The target is a DUF3783 domain-containing protein from an unclassified Clostridium.

Target sequence: MYKTVKKNVNKMILTYGLNENENKAIDNIKLGNTKLEHKIIEKSMVGNKLKDIVNGNISSNNSKNLPDEKVVLFNDVSEDELNKLIYNIKKSFDVKPIFAVITKTSCEWTFDYLLENLIDEREWFKKQQQNKK

Starting binder sequence: MLEEVLKELKKIHEIALDDDEDYALAERDKIKRLVESADVFDEKELEEFENAYSGRSAFKLLKKLIKKAEKEIKQ

Predicted structure:
């Protein structure tokens, strides 16, 4: 007696700050035999834990003002799938979003905490590139 | 063996820095295998890398692994 094949419905792209055309492009992405679920993270959601956003346990009262950033966040995708998704999105979008993944550790973070870390590490990374010279 | 692992980690690091900030995340399984083969890294260091949440965080953690390997070679 097997469980259902519903574990593939946990494969998810979550997006923040994308425009309508960009979100439509995400909706059209297919991954193997199963359509990848797409959830849009609204500004009212940014105080929720990533695991709760994935599971639909969202409180609309956790709003917070955040910088205007574009984020594409992946849940439960394989390394091969992640590489294909990032490649296709980078090719399709005029403005490259920040890419992130939900991990055992980051699933406990709120989206706003994740975004703060993503912005900080972007600034750190720019300095690494400048120091190469 | 550690010297060869360091050489391969540095190749990935250079690509991530110069060409593709998401490359260390994209090559996460290869980095894991290299780190495991080197036998100087503990489980905590590998777990920290496996929980990298972005390409740039994976790059930062890769740099930390490289520094560890360089220190071990000097000993």
């Amino acid at each position: 007696m097997y469980k259902t094949v519903k574990k593939n419905v946990n494969k998810m792209i979550l997006t923040y700050g994308l425009n309508e055309n960009e979100n439509k492009a995400i909706d059209n992405i297919k991954l193997g035999n199963t359509k990848l679920e797409h959830k849009i993270i609204e500004k009212s959601m940014v105080g929720n834990k990533l695991k709760d956003i994935v599971n639909g346990n969202i409180s609309s009262n956790n709003s917070k003002n955040l910088p205007d950033e574009k984020v594409v966040l992946f849940n439960d995708v394989s390394e091969d799938e992640l590489n294909k998704l990032i490649y296709n999105i980078k090719k399709s979008f005029d403005v490259k979003p920040i890419f992130a993944v939900i991990t055992k550790t980051s699933c406990e973070w709120t989206f706003d905490y994740l975004l703060e870390n993503l912005i900080d590490e972007r600034e750190w990374f720019k300095k690494q590139q400048q120091n190469k010279k | 063996m550690l010297e060869e692992v360091l050489k391969e980690l540095k190749k990935i690091h250079e690509i991530a820095l110069d060409d593709d900030e998401d490359y260390a995340l994209a090559e996460r399984d290869k980095i894991k295998r290299l780190v495991e083969s080197a036998d100087v890294f503990d489980e905590k260091e590998l777990e920290e890398f496996e929980n990298a949440y972005s390409g740039r965080s994976a790059f930062k953690l890769l740099k930390k692994l490289i520094k560890k390997a360089e220190k071990e070679i000097k000993q």

All structures and effects on binding here are computed rather than measured, reflecting how a structure prediction model judges the interface.

## Trial 1: D18E/E21Q/D22Q

In the starting binder, D18 and D22 form salt bridges with the target's K132 and K90 respectively, while E21 rests against target F125. Substituting all three is predicted to weaken binding greatly, so the starting design remains the parent.

Binder Q21 still meets F125, but Q22 trades its salt bridge for contact with target F99, and E18 lets go of K132. Nearby, binder L17 loses target Q128 and Q129. The lost charge pairs are a likely cause.

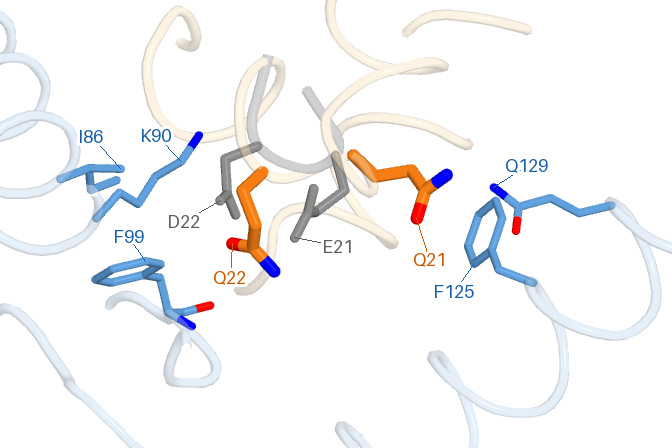
E21Q and D22Q beside target I86, K90, F99 and F125, with old side chains in gray, new ones in orange and target residues in blue. Throughout, dashed lines are the polar contacts of just the one model drawn; only those that persist from model to model count as bonds in the text.

## Trial 2: R28K/R56Y

Binder R28 only grazes target E79 and V101, whereas R56 lies against target E121, R122 and F125. The pair is predicted to strengthen binding, and this design becomes the parent.

Binder K28 makes a backbone hydrogen bond to E79, Y56 keeps the arginine's neighbors, and E21 gains contact with target K96. Tyrosine plausibly suits the aromatic F125 while removing a positive charge beside R122, though neither substitution is tested alone.

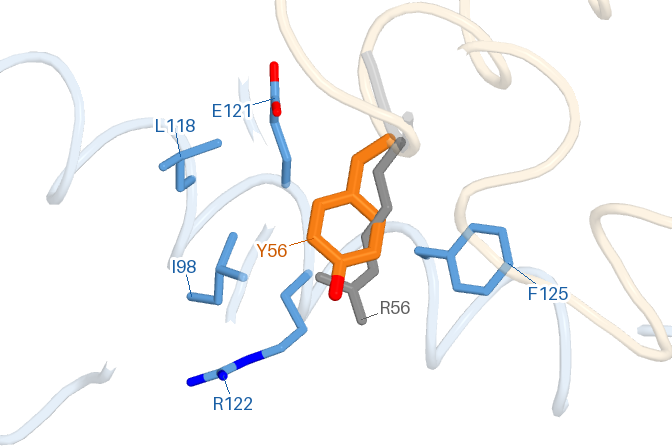
R56Y among target I98, L118, E121, R122 and F125.

## Trial 3: L25F/K60H

L25, in the binder's second helix, touches target L82 and V101, and K60, in the fourth, touches target W124. Together these substitutions are predicted to weaken binding, and both are dropped.

Binder H60 stays against W124, and F25 additionally reaches target I86, F99 and A100. Elsewhere, binder N51 loses its hydrogen bonding to target T105. The larger ring may shift the binder enough to disturb distant contacts.

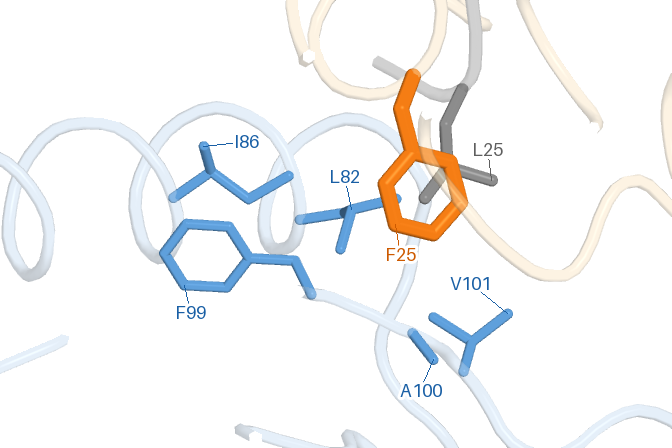
L25F with target L82, I86, F99, A100 and V101.

## Trial 4: A26V/Y53P/K60H

Binder A26 has a backbone hydrogen bond to target N83, and K60 leans on target W124. The binder's loop residue Y53 pairs backbones with target V101, touches W109, L114 and L118, and hydrogen bonds to E121. This combination is predicted to strengthen binding, so all three substitutions enter the parent.

Binder V26 now sits against target L82 and N83. P53 keeps the backbone pairing and the W109 and L114 contacts, while H60 takes up a hydrogen bond to E121. Proline may steady the loop and valine may add useful nonpolar surface, but the credit cannot be divided.

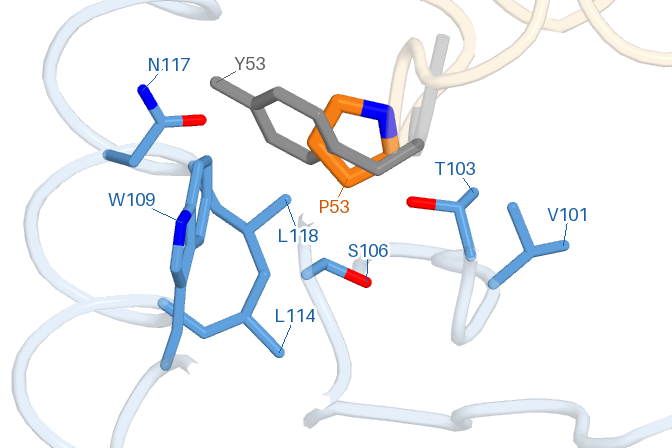
Y53P near target V101, W109, L114, N117 and L118.

## Trial 5: P53L/Y56R/F59T

Binder P53 touches target V101, W109 and L114. Y56 meets target E121, R122 and F125, and F59 lies across target W124, F125 and Q128. Predicted binding weakens sharply with these substitutions, and the parent stays.

Binder L53 preserves the proline's contacts. However, R56 puts a positive charge close to R122, and T59 retains only F125. Charge repulsion and lost aromatic packing probably both contribute.

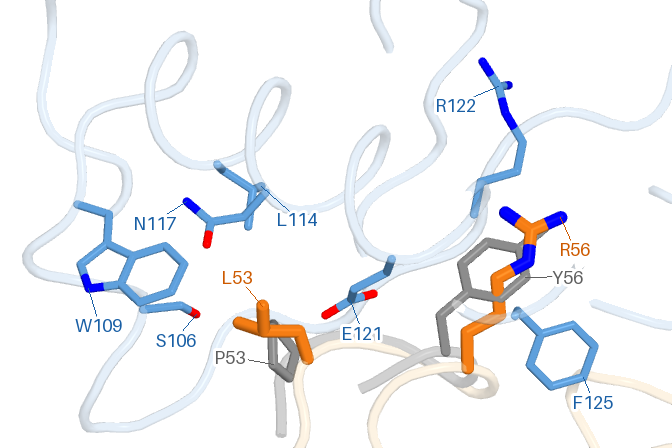
P53L and Y56R with target W109, L114, E121, R122 and F125.

## Trial 6: E27V/S57A

Binder E27 just brushes target E79, as S57 does target N117 and E121. Replacing them leaves predicted binding about the same, and neither substitution is kept.

The new side chains are similarly peripheral, which probably explains why they matter so little.

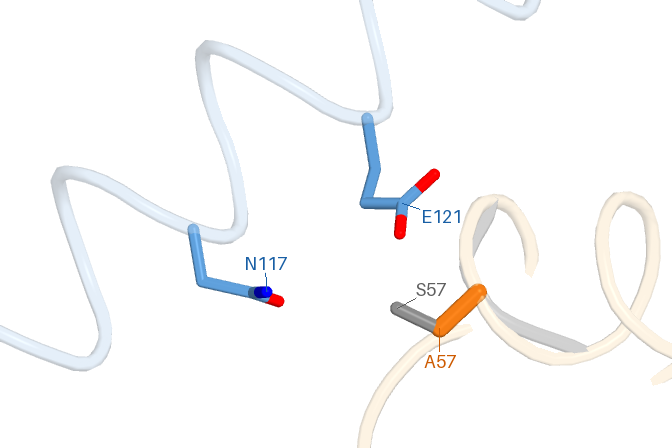
S57A next to target N117 and E121.

## Trial 7: D20Q/S57I/H60Y

Binder D20 forms a salt bridge with target K90. S57 skims target N117 and E121, while H60 hydrogen bonds to E121 and touches target W124. The set is predicted to weaken binding substantially and is discarded.

Binder Q20 has no stable partner, and Y60 keeps W124 but gives up E121, which I57 now touches. Binder N51 also loses some hydrogen bonding to target T103 and T105. The added bulk seems a poor exchange for these polar interactions.

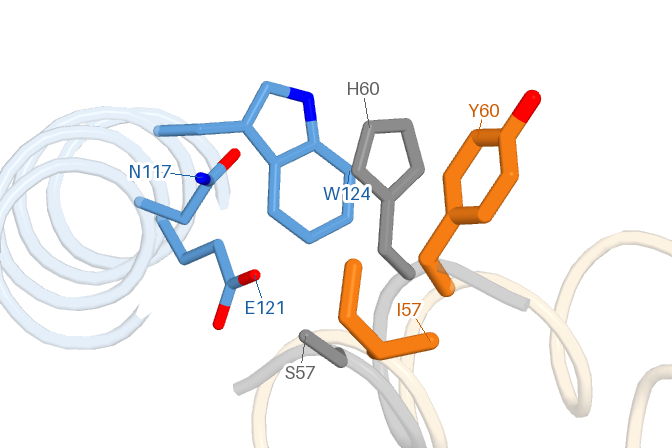
S57I and H60Y beside target N117, E121 and W124.

## Trial 8: L25F/S57A

Binder L25 contacts target L82 and V101, and S57 sits at the fringe of target N117 and E121. Binding is predicted to weaken, leaving the parent in place.

Binder F25 again spreads onto target I86, F99 and A100, while hydrogen bonds disappear from binder N51 to target T103 and T105, and from binder K63 to target Q128. Because S57A is tolerated in trial 6, phenylalanine is the likelier cause.

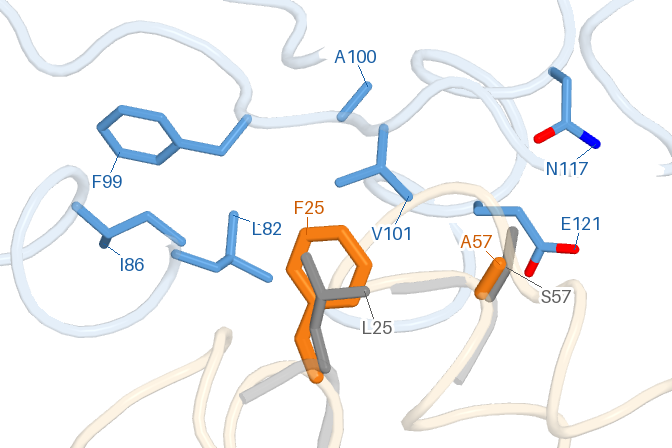
L25F and S57A with target L82, I86, F99, V101, N117 and E121.

## Trial 9: L25F/N51Q

Here the substitution at binder L25, beside target L82 and V101, is joined by one at N51, which hydrogen bonds along target T103, K104 and T105. The pair is predicted to weaken binding and is not retained.

Binder Q51 preserves much of that network. F25 makes its wider contacts, but neighboring V26 loses L82. Touching more of the target evidently need not mean fitting it better.

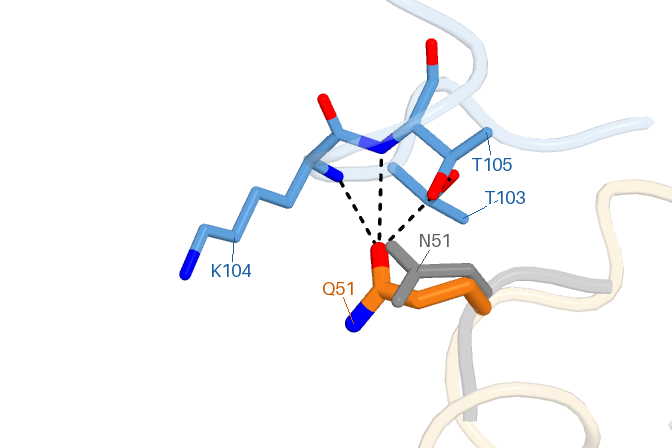
N51Q along target T103, K104 and T105.

## Trial 10: D18N/H60R

Binder D18 pairs with the charge of target K132, and H60 engages target E121 and W124. Predicted binding is essentially unchanged by the substitutions, so the parent stands.

Binder N18 holds K132 through a hydrogen bond, while R60 forms a salt bridge with E121 and still touches W124. Either both are tolerated, or a loss at one offsets a gain at the other.

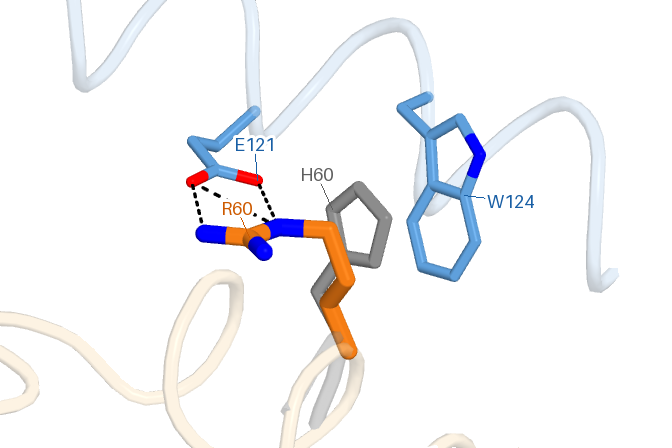
H60R with target E121 and W124.

## Trial 11: E21V/N51Q

In the parent, E21 touches target F125 and forms a salt bridge with target K96, while N51 bonds to target T103 through T105. The variant is predicted to bind about as well, and is not adopted.

Binder V21 keeps F125 but loses K96, suggesting that this salt bridge is dispensable. Q51 offers the same amide chemistry as asparagine, and its tolerance here points to L25F as the problem in trial 9.

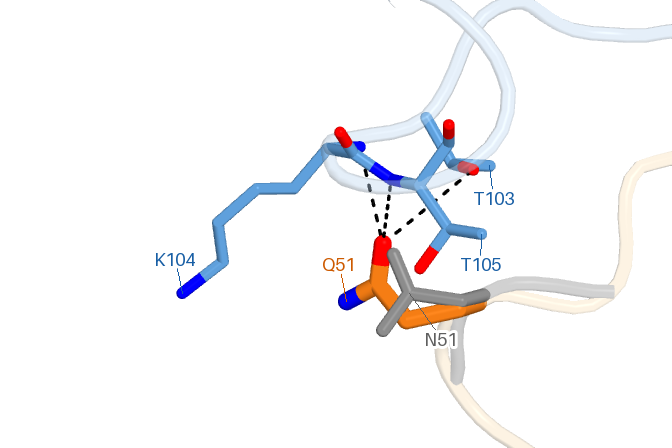
N51Q beside target T103, K104 and T105.

## Trial 12: V26K/N51Q

Binder V26 rests on target L82 and N83, and N51 follows target T103 through T105. No clear change in binding is predicted, and the parent carries on.

Binder K26 touches target N83 and I86 and makes a backbone hydrogen bond to N83, perhaps compensating for its proximity to the positive target K90. Q51 again keeps most of the asparagine's bonding.

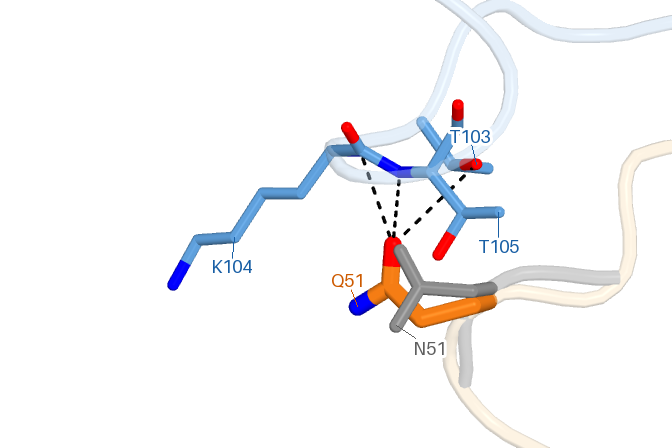
N51Q facing target T103, K104 and T105.

## Trial 13: N51Q/H60R

This trial combines substitutions at binder N51, bonded to target T103 through T105, and H60, against target E121 and W124. Predicted binding holds level, so neither is carried forward.

Binder Q51 stays on the same stretch, and R60 again forms a salt bridge with E121. That charge pair appears to offer little over histidine's hydrogen bond.

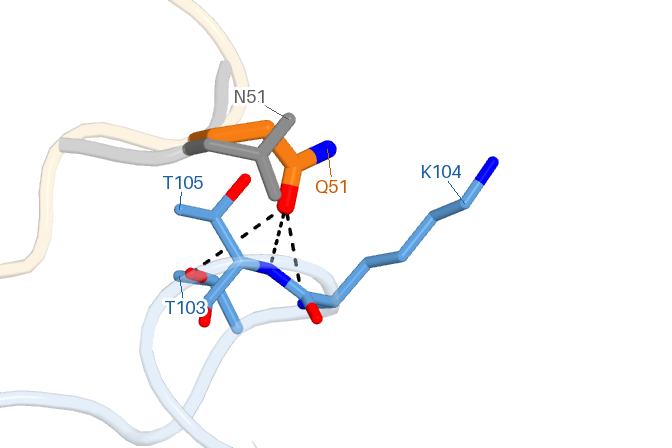
N51Q with target T103, K104 and T105.

## Trial 14: A52G/S57D/F59K

Binder A52 lightly touches target V101 and T103, and S57 grazes target N117 and E121. F59 covers target W124, F125 and Q128. These substitutions are predicted to weaken binding severely and are rejected.

The variant cannot be placed reliably on the target, so contacts cannot explain the result. On chemical grounds, lysine may be a poor substitute on an aromatic patch, aspartate may repel E121, and glycine may loosen the loop.

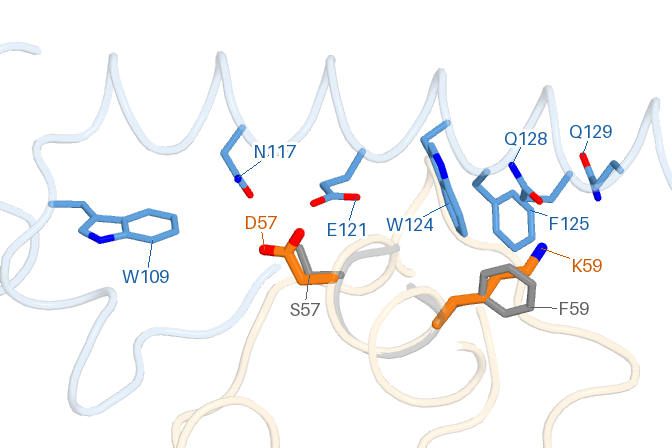
S57D and F59K, with the variant laid onto the parent's pose, near target N117, E121, W124, F125 and Q128.

## Trial 15: D20W/N51L

Binder D20 is paired with target K90, and N51 hydrogen bonds to target T103 through T105. Making both hydrophobic is predicted to weaken binding, and the parent is kept.

Binder W20 settles against target N83 and I86, and the salt bridges to K90 vanish, including that from binder D22. L51 retains the backbone hydrogen bond to T103, but its side chain cannot form any. The new packing apparently fails to repay these losses.

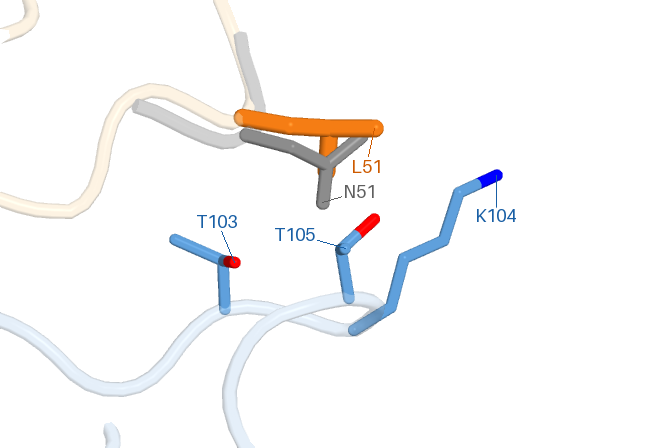
N51L alongside target T103, K104 and T105.

## Trial 16: A16L/L17V/S54W

Binder L17 lies along target Q128, Q129 and K132. A16 has only glancing contact with target F125, as does S54 with target F99, A100 and L118. Predicted binding weakens greatly, and none of the substitutions is kept.

No dependable bound arrangement emerges, leaving the cause uncertain. Positions 16 and 54 may lack room for large side chains, and valine is both shorter than leucine and less favorable in a helix.

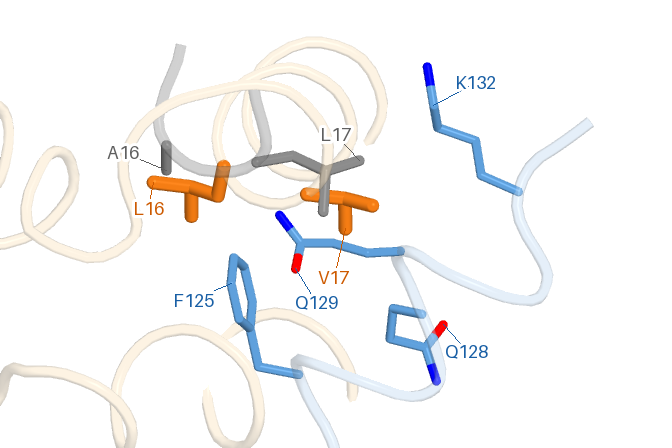
A16L and L17V with target F125, Q128, Q129 and K132.

## Trial 17: E21L/Y56K

Binder E21 contacts target K96 and F125, while Y56 sits against target E121, R122 and F125. The pair is predicted to weaken binding markedly, so the parent remains.

Binder L21 loses K96, K56 keeps the tyrosine's neighbors, and L17 slips away from target Q128 and Q129. Since valine at position 21 is tolerated in trial 11, suspicion falls on Y56K. Like arginine, lysine offers a positive charge near R122 in place of an aromatic ring.

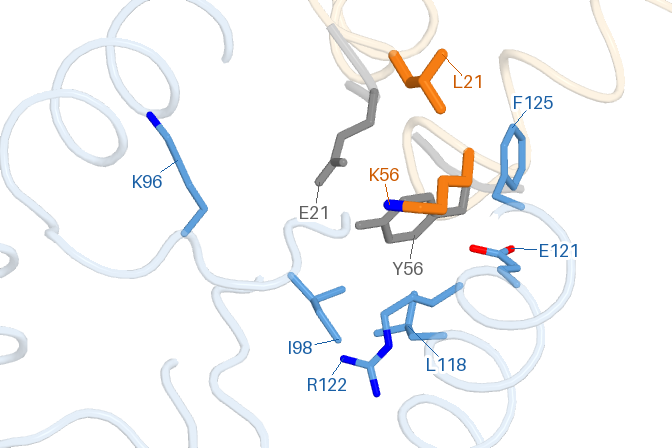
E21L and Y56K among target K96, I98, E121, R122 and F125.

## Trial 18: L17Y/D20E

Binder L17 touches target Q128, Q129 and K132, and D20 has its salt bridge to target K90. Enlarging both is predicted to weaken binding by a wide margin, and the variant is set aside.

Binder Y17 keeps those neighbors and adds hydrogen bonds to the target backbone, but E20 finds no lasting contact. The K90 interaction seems to depend on aspartate's length as well as its charge, although a cost from tyrosine cannot be excluded.

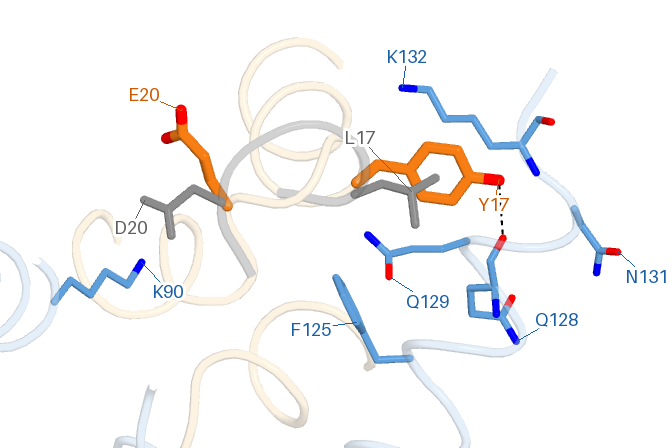
L17Y and D20E near target K90, Q128, Q129 and K132.

## What this target wants from a binder

The best design comes from trial 4 and carries A26V/R28K/Y53P/R56Y/K60H. It is predicted to bind more strongly than the start, with a confidently modelled interface.

Final binder sequence: MLEEVLKELKKIHEIALDDDEDYALVEKDKIKRLVESADVFDEKELEEFENAPSGYSAFHLLKKLIKKAEKEIKQ

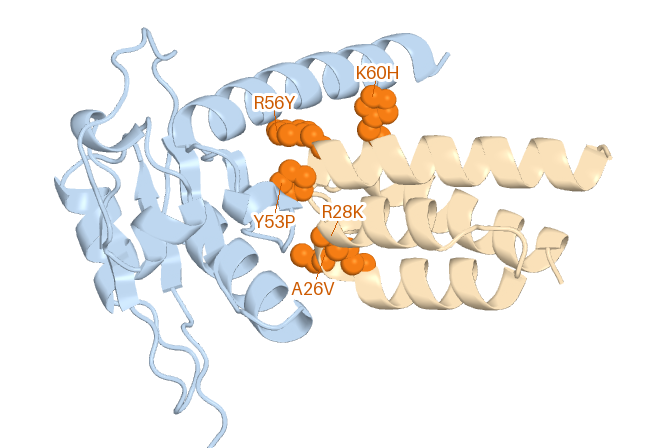
The whole final complex, with the target in pale blue, the binder in pale orange and side chains that differ from the start as orange spheres.

The predictions favor aromatic residues at binder positions 56 and 59, against the target helix bearing R122, W124 and F125. Beside them, position 60 suits histidine or arginine, which engage both target E121 and W124. Proline fits at binder position 53, keeping the backbone pairing with target V101, and an amide at 51, either asparagine or glutamine, bonds to target T103 through T105.

Elsewhere on the binder, the predictions favor aspartates at 20 and 22 for target K90, aspartate or asparagine at 18 for target K132, and leucines at 17 and 25. Positions 21, 26 and 27 appear more forgiving.

Because the substitutions come in groups, these preferences are inferences. They argue against phenylalanine at binder position 25, positive charge at 56, removing the ring at 59 and replacing D20, and more tentatively against bulk at 16 or 54 and a large or acidic residue at 57.